A tyrosine on a β-strand of the HicB family protein from Finegoldia magna lay at the centre of the site studied here. A 91-residue minibinder paired with its backbone through one strand and packed against it with a helix. All structures and effects on binding were computed with a model, and none was measured.

Target sequence: MKNDILYPVVMSKEDGRYFAQCYDYEEIYAEGDTIEEALKNIKEVFGLIFYDFEEDEYKKASNIEDIMKELKEGEFVVYVNVWLPYEFSKVKVVNTKKTLTIPNHLNMLGQYKNINFSKILTEALEKELNVK

Starting binder sequence: NDDDEEEKFLAAAKYGLELFQQLMDAGRESADGKPYDFFLIIPNKKDPPEIEIRMNVGNTRYTYTIDKDFDIEKEVEDLDDDDDDDDDDDQ

Here is the predicted structure of the unmutated complex.
Amino acid sequence: MKNDILYPVVMSKEDGRYFAQCYDYEEIYAEGDTIEEALKNIKEVFGLIFYDFEEDEYKKASNIEDIMKELKEGEFVVYVNVWLPYEFSKVKVVNTKKTLTIPNHLNMLGQYKNINFSKILTEALEKELNVK
Amino acid sequence: NDDDEEEKFLAAAKYGLELFQQLMDAGRESADGKPYDFFLIIPNKKDPPEIEIRMNVGNTRYTYTIDKDFDIEKEVEDLDDDDDDDDDDDQ
Repeated sequence: MKNDILYPVVMSKEDGRYFAQCYDYEEIYAEGDTIEEALKNIKEVFGLIFYDFEEDEYKKASNIEDIMKELKEGEFVVYVNVWLPYEFSKVKVVNTKKTLTIPNHLNMLGQYKNINFSKILTEALEKELNVK
Repeated sequence: NDDDEEEKFLAAAKYGLELFQQLMDAGRESADGKPYDFFLIIPNKKDPPEIEIRMNVGNTRYTYTIDKDFDIEKEVEDLDDDDDDDDDDDQ
């Protein structure tokens, strides 16, 4: 079951900004004006990096004892829970086909008015899911 | 005596991680489709020595603070409050 992941993130604050880097994946890093913002941003990077991972490609998270030995002054550790289905949904790379049925009269009227069914559906889904 | 304090803090951090994992399952179920954000903050030994579990579920924040002696404090906060009590004058 790989719907959740839990990895340690090493964080620091410099010049009023927080920097976050996953201990086990150097390429997974982000920053923000608050801890919460930096964590939100790094969760999106987790989504981008892991998007096409197979289950056997995930590294085992390092234990806290080893990480604490290597912490530098001003650094601290945050274990962050990442809900992968949510973060994967934010990867805006490819439109996908979805086959649907709608009432015939709506189809006929829509065609007559030359509306963009995909655009309308996308906008409705964005509103219903509270995403932009 | 610094080595003893480091061992206590590491033990508290390991305990905090174990507790956090248990709380994540319960918190996700309690969220019941609401937005949630769960994380565990483990400070460097030179920083304040308290470990914090922060769990935001909907508009409610639950904060668990664990110290070196394994004392746990729980706080519950309503994030929707447009309250006036974020006064920094309080020392």

That tyrosine was target Tyr79. The binder's first strand formed backbone hydrogen bonds with target Val77, Tyr79 and Asn81, while its first helix stretched from target Met68 to target Asp4. Below, residues belong to the binder unless marked as the target's. Each step was made on, and compared with, the best design so far, called the working design.

## Step 1: D25P/F38I

Asp25, in the helix, had no steady target contact, while Phe38, in the first strand, packed against target Asn81 and paired with its backbone. The modelled interface was essentially unchanged, and the starting design was retained. Ile38 kept both interactions and added a hydrogen bond from its backbone, suggesting that an aromatic ring was dispensable here. Pro25 stayed clear of the target.

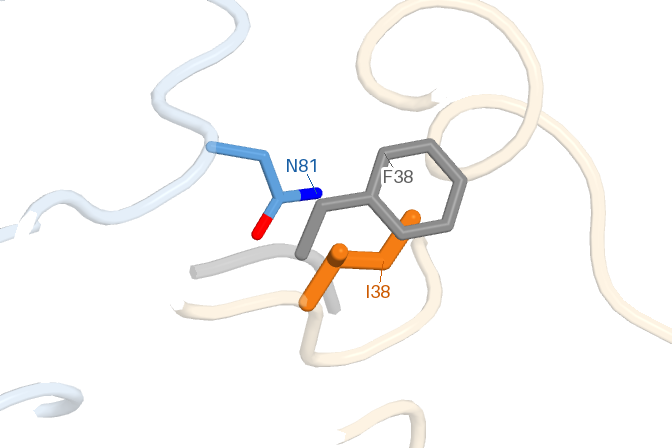
F38I beside target Asn81, with the old side chain in gray, the new one in orange and the target in blue. Here and below, any dashes link polar atoms that lie close in one sampled model; a bond that most other predictions lack is treated as absent in the text.

## Step 2: K14E/F39Y

Lys14 formed a salt bridge with target Glu65, and Phe39 rested on target Glu36, Leu39 and Val78. The pair was expected neither to help nor to hurt, and was set aside. Glu14 placed a like charge near target Glu65, whereas Tyr39 added a hydrogen bond to target Glu36. These effects may have cancelled, or both may have been small.

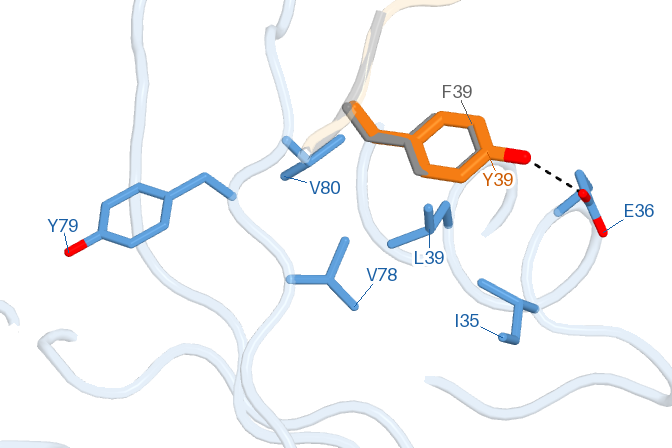
F39Y with target Glu36, Leu39 and Val78.

## Step 3: F20L/F39I/I41E

Phe20 touched target Leu6 and Tyr79, Phe39 covered target Glu36, Leu39 and Val78, and Ile41 met target Phe76 and Val78. The modelled interface deteriorated sharply, and the substitutions were discarded. Leu20 no longer reached target Tyr79, Ile39 kept only target Val78, and Glu41 set a carboxylate against nonpolar side chains. Lost packing and a poorly solvated charge were both plausible causes.

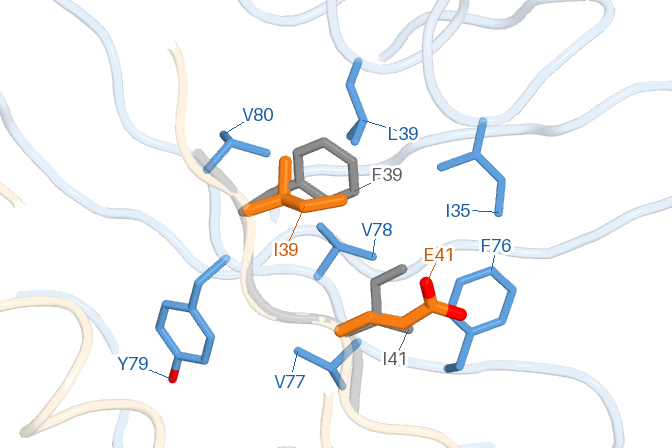
F39I and I41E with target Leu39, Phe76 and Val78.

## Step 4: F38I/F39Y

Of these adjacent phenylalanines, the first contacted target Asn81 and the second target Glu36, Leu39 and Val78. Replacing both left the modelled interface about level, so the working design stood. Ile38 preserved the backbone pairing, and Tyr39 hydrogen-bonded to target Glu36 and reached target Val80. Packing lost at Met24, Tyr36 and Ile41 may have offset the gains.

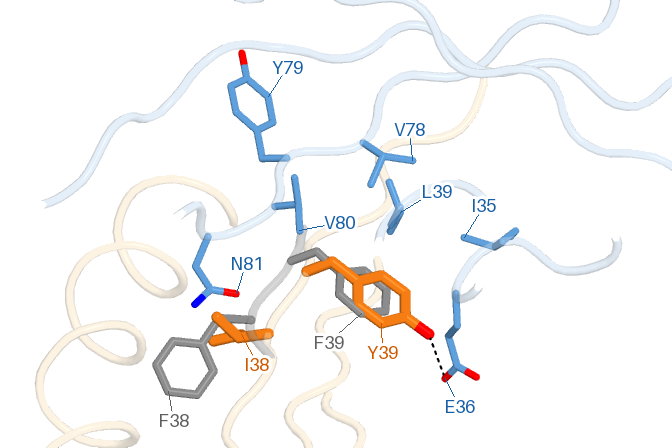
F38I and F39Y with target Glu36, Val80 and Asn81.

## Step 5: L40M/I41W

Leu40 both paired with and packed against target Tyr79, and Ile41 lay on target Phe76 and Val78. These substitutions were expected to hurt and were not kept. Met40 retained the backbone bond without the packing, while Trp41 exchanged target Val78 for target Ile35. Both remained hydrophobic, so side-chain shape probably mattered along this strand.

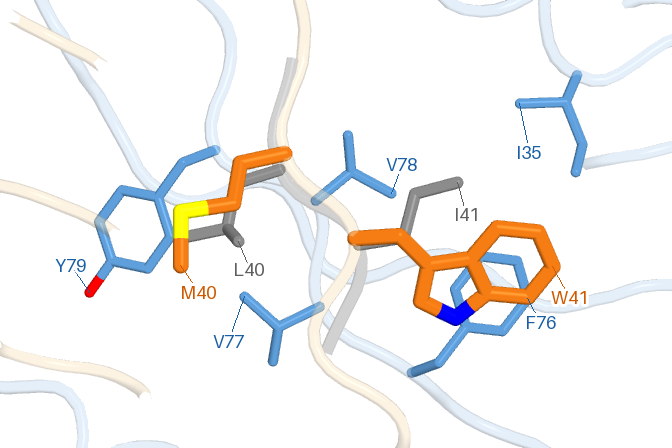
L40M and I41W with target Ile35, Phe76, Val78 and Tyr79.

## Step 6: L40V/I42V

Leu40 and Ile42 both leaned on target Tyr79, with Ile42 also touching target Ile64 and pairing with target Val77. With valine at both positions the modelled interface deteriorated, and the variant was dropped. The backbone hydrogen bonds survived, but neither shorter side chain reached target Tyr79. Strand pairing apparently needed the support of side-chain packing.

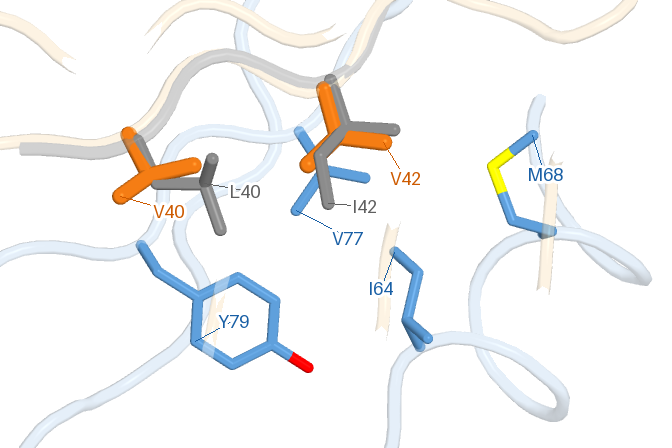
L40V and I42V with target Ile64, Val77 and Tyr79.

## Step 7: L17K/F20L

From the helix, Leu17 and Phe20 covered target Tyr79, and Phe20 also met target Leu6. The combination was expected to hurt considerably and was rejected. Lys17 lay against both target residues, while Leu20 touched only the leucine. A charge in this hydrophobic patch, the loss of ring-to-ring packing, or both could have been responsible.

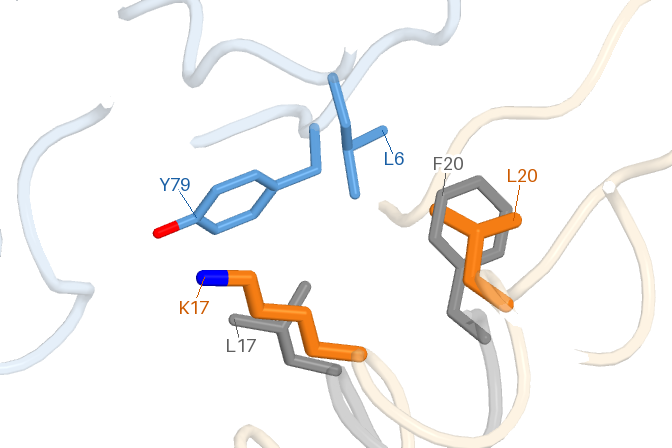
L17K and F20L with target Leu6 and Tyr79.

## Step 8: Y36L/I42S/D47R

Tyr36, in a loop, rested on target Trp83; Ile42 engaged target Ile64, Val77 and Tyr79; and Asp47 had no stable partner. A large deterioration of the modelled interface ruled this variant out. The binder shifted, Leu36 and Ser42 only grazed the target, and Arg47 made no lasting contact. Serine's failure to keep either the packing or the backbone bond may have loosened the strand, although its effect was not isolated.

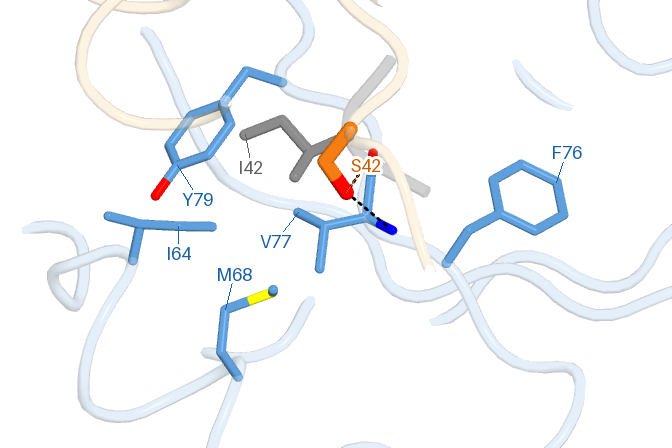
I42S with target Ile64, Phe76, Val77 and Tyr79.

## Step 9: Q21F/F38Y

Gln21 contacted target Leu6, and Phe38 lay along target Asn81. The modelled interface deteriorated markedly, so neither substitution was adopted. Phe21 and Tyr38 nevertheless kept the same partners, and the backbone pairing held. The contacts did not explain this result.

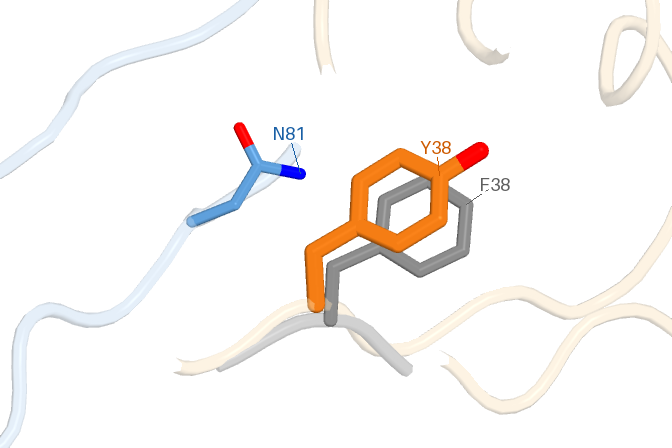
F38Y beside target Asn81.

## Step 10: K14L/F39E

Lys14 was paired by charge with target Glu65, and Phe39 sat over target Glu36, Leu39 and Val78. Little net effect was expected, and the working design stayed in place. Leu14 gave up the salt bridge but packed against target Ile64, while Glu39 kept target Leu39 and formed a salt bridge with target Lys43. Each position seemed able to trade one kind of interaction for another.

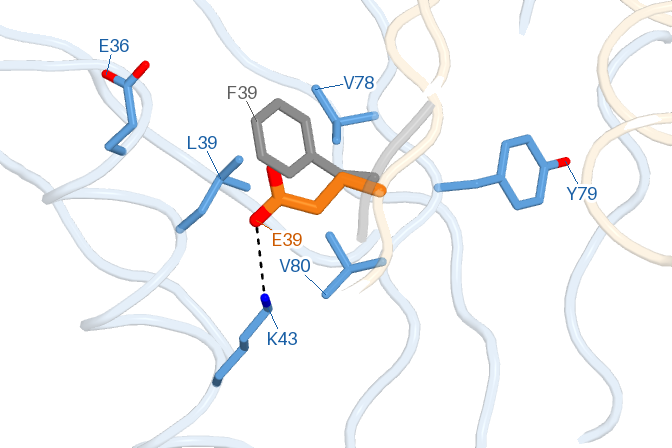
F39E with target Glu36, Leu39, Lys43 and Val78.

## Step 11: Q21K/F38I/F39Y

Gln21 touched target Leu6, Phe38 target Asn81, and Phe39 the patch around target Leu39. The modelled interface held roughly steady, and nothing was carried forward. Lys21 still met target Leu6, and Tyr39 spread onto target Ile35 and Val80 while hydrogen-bonding to target Glu36. Ile38 lost the backbone pairing this time, which perhaps helped to offset the broader packing.

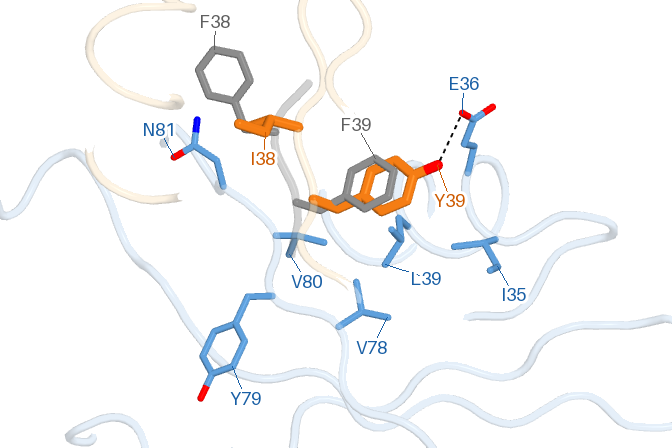
F38I and F39Y with target Ile35, Glu36, Val80 and Asn81.

## Step 12: D25P/P35Y

Neither Asp25 in the helix nor Pro35 in the following loop contacted the target consistently. The modelled interface improved, and this variant became the working design. Pro25 still had no partner, and Tyr35 merely brushed target Lys40. Nearby, Phe39 gained target Ile35, while Asp37 left target Lys43 for the like-charged target Glu36. These mixed changes gave no clear explanation, though moving a proline may have altered how the loop sat.

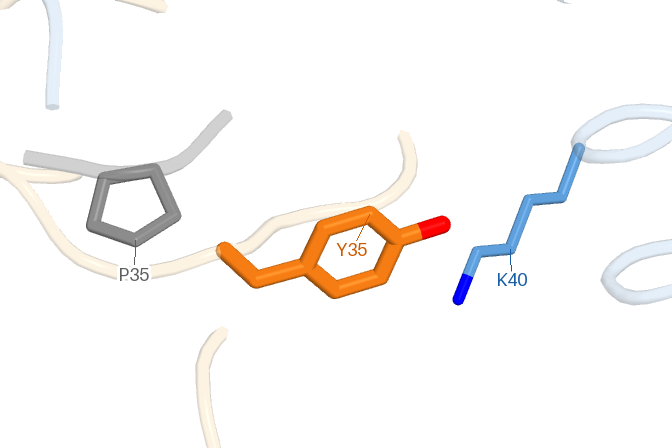
P35Y near target Lys40.

## Step 13: F9Y/L17F/R61Y

In the new working design, Phe9 touched target Met68, Leu17 touched target Tyr79, and Arg61, on the third strand, formed a salt bridge with target Glu36. The three substitutions were expected to hurt substantially and were discarded. Tyr9 and Phe17 kept their partners, but Tyr61 lost contact. The missing salt bridge was one possible cause, and extra bulk beside target Tyr79 another.

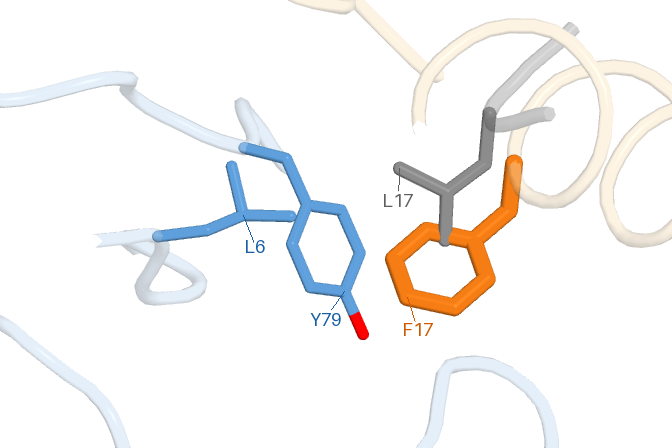
L17F with target Leu6 and Tyr79.

## Step 14: I42V/N44M

Ile42 nestled among target Ile64, Met68 and Tyr79, and Asn44 hydrogen-bonded to the backbone of target Lys72 and Glu75. Here the modelled interface deteriorated severely, leaving the working design as it was. Val42 again fell short of target Tyr79, and Met44 only skimmed the target loop. Methionine cannot reproduce an amide's hydrogen bonds, so this end of the strand probably lost both polar and hydrophobic support.

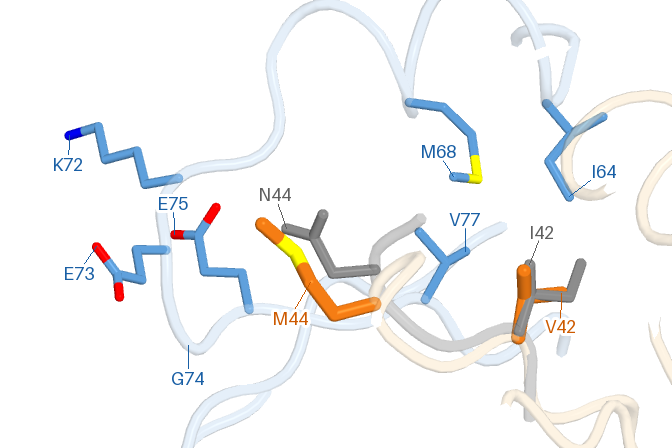
I42V and N44M with target Ile64, Met68, Lys72 and Glu75.

## Step 15: R28L/F39W/R61H

Arg28 formed a salt bridge with target Asp4 and lay on target Trp83, Phe39 filled the patch around target Leu39, and Arg61 paired with target Glu36. This set was expected to hurt greatly and was not retained. Both salt bridges disappeared, Trp39 lost target Ile35 and Val80, and Phe20 came off target Tyr79. Any of these losses could have contributed.

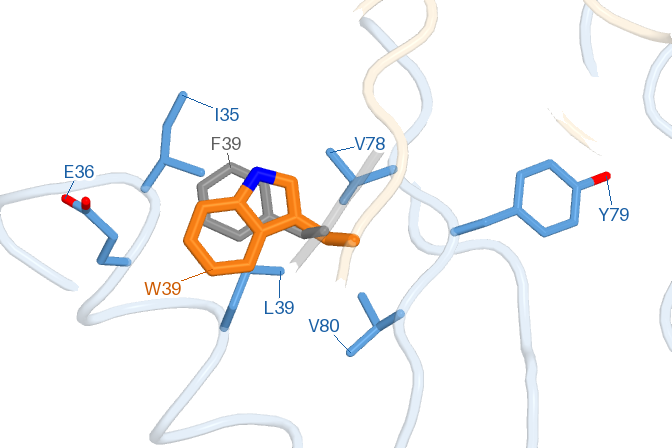
F39W with target Ile35, Glu36, Leu39, Val78 and Val80.

## Step 16: F39N/K45P/R54I

Phe39 contacted target Ile35, Glu36, Leu39, Val78 and Val80; Lys45 had no regular partner; and Arg54, on the second strand, formed a salt bridge with target Glu36. The modelled interface neither improved nor deteriorated appreciably, and the working design was kept. Asn39 retained target Leu39 and hydrogen-bonded to target Lys43, Pro45 met target Met68, and Ile54 lost contact. The new interactions, including hydrogen bonds from Tyr36 to target Asp4 and Trp83, may have compensated for the losses.

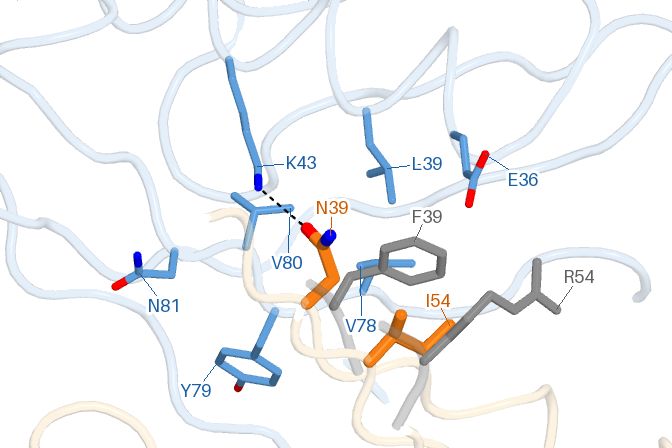
F39N and R54I with target Glu36, Leu39 and Lys43.

## Step 17: M24I/K34R/D88E

Met24 packed against target Asp4, Leu6 and Asn81, whereas loop residues Lys34 and Asp88 made no persistent contact. Together the substitutions were expected to help, and all were carried forward. Ile24 kept target Asp4 and Asn81, Arg34 reached target Leu129 and Asn130, and Glu88 remained free. Tyr36 also gained a hydrogen bond to target Asn81, and the close like-charge approach of Asp37 to target Glu36 eased. Extending the interface plausibly contributed, but no single substitution could be credited.

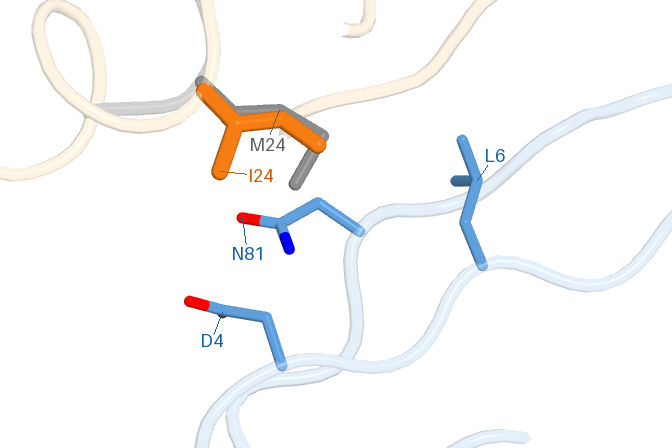
M24I with target Asp4, Leu6 and Asn81.

## The resulting design

The best design came from step 17 and carried M24I/D25P/K34R/P35Y/D88E. Its modelled interface was greatly improved over the start and was predicted with confidence. Tyr35 now packed against target Lys40, Tyr86 and Val131, hydrogen-bonded to target Lys43, and used its backbone to bond with target Leu129 and Asn130.

Final binder sequence: NDDDEEEKFLAAAKYGLELFQQLIPAGRESADGRYYDFFLIIPNKKDPPEIEIRMNVGNTRYTYTIDKDFDIEKEVEDLDDDDDDDDEDDQ

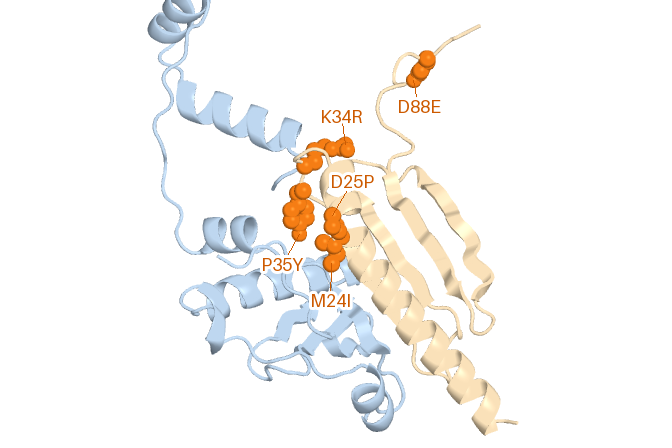
The final complex, with the target in pale blue, the binder in pale orange and side chains that differ from the start as orange spheres.

The predictions favored a binder strand paired with target Val77, Tyr79 and Asn81, with hydrophobic side chains enclosing the tyrosine: leucine at 17 and 40, phenylalanine at 20 and isoleucine at 42. Around this core, they favored keeping Ile41 on target Phe76, the Asn44 amide against the target loop's backbone, and Arg28 and Arg61 opposite target Asp4 and Glu36. The improved designs preserved all of these and ultimately added loop contacts, through Arg34 and Tyr35, with the target's C-terminus.

Position 14 accepted glutamate or leucine, position 38 isoleucine, and position 39 tyrosine, glutamate or asparagine, each of the last three finding a polar partner. The predictions disfavored variants that shortened the side chains around target Tyr79, put charge or extra bulk at 17 or 41, or removed Asn44, Arg28 or Arg61, as well as the unexplained Q21F/F38Y pair. Because every step combined substitutions, these preferences for individual positions remained inferences.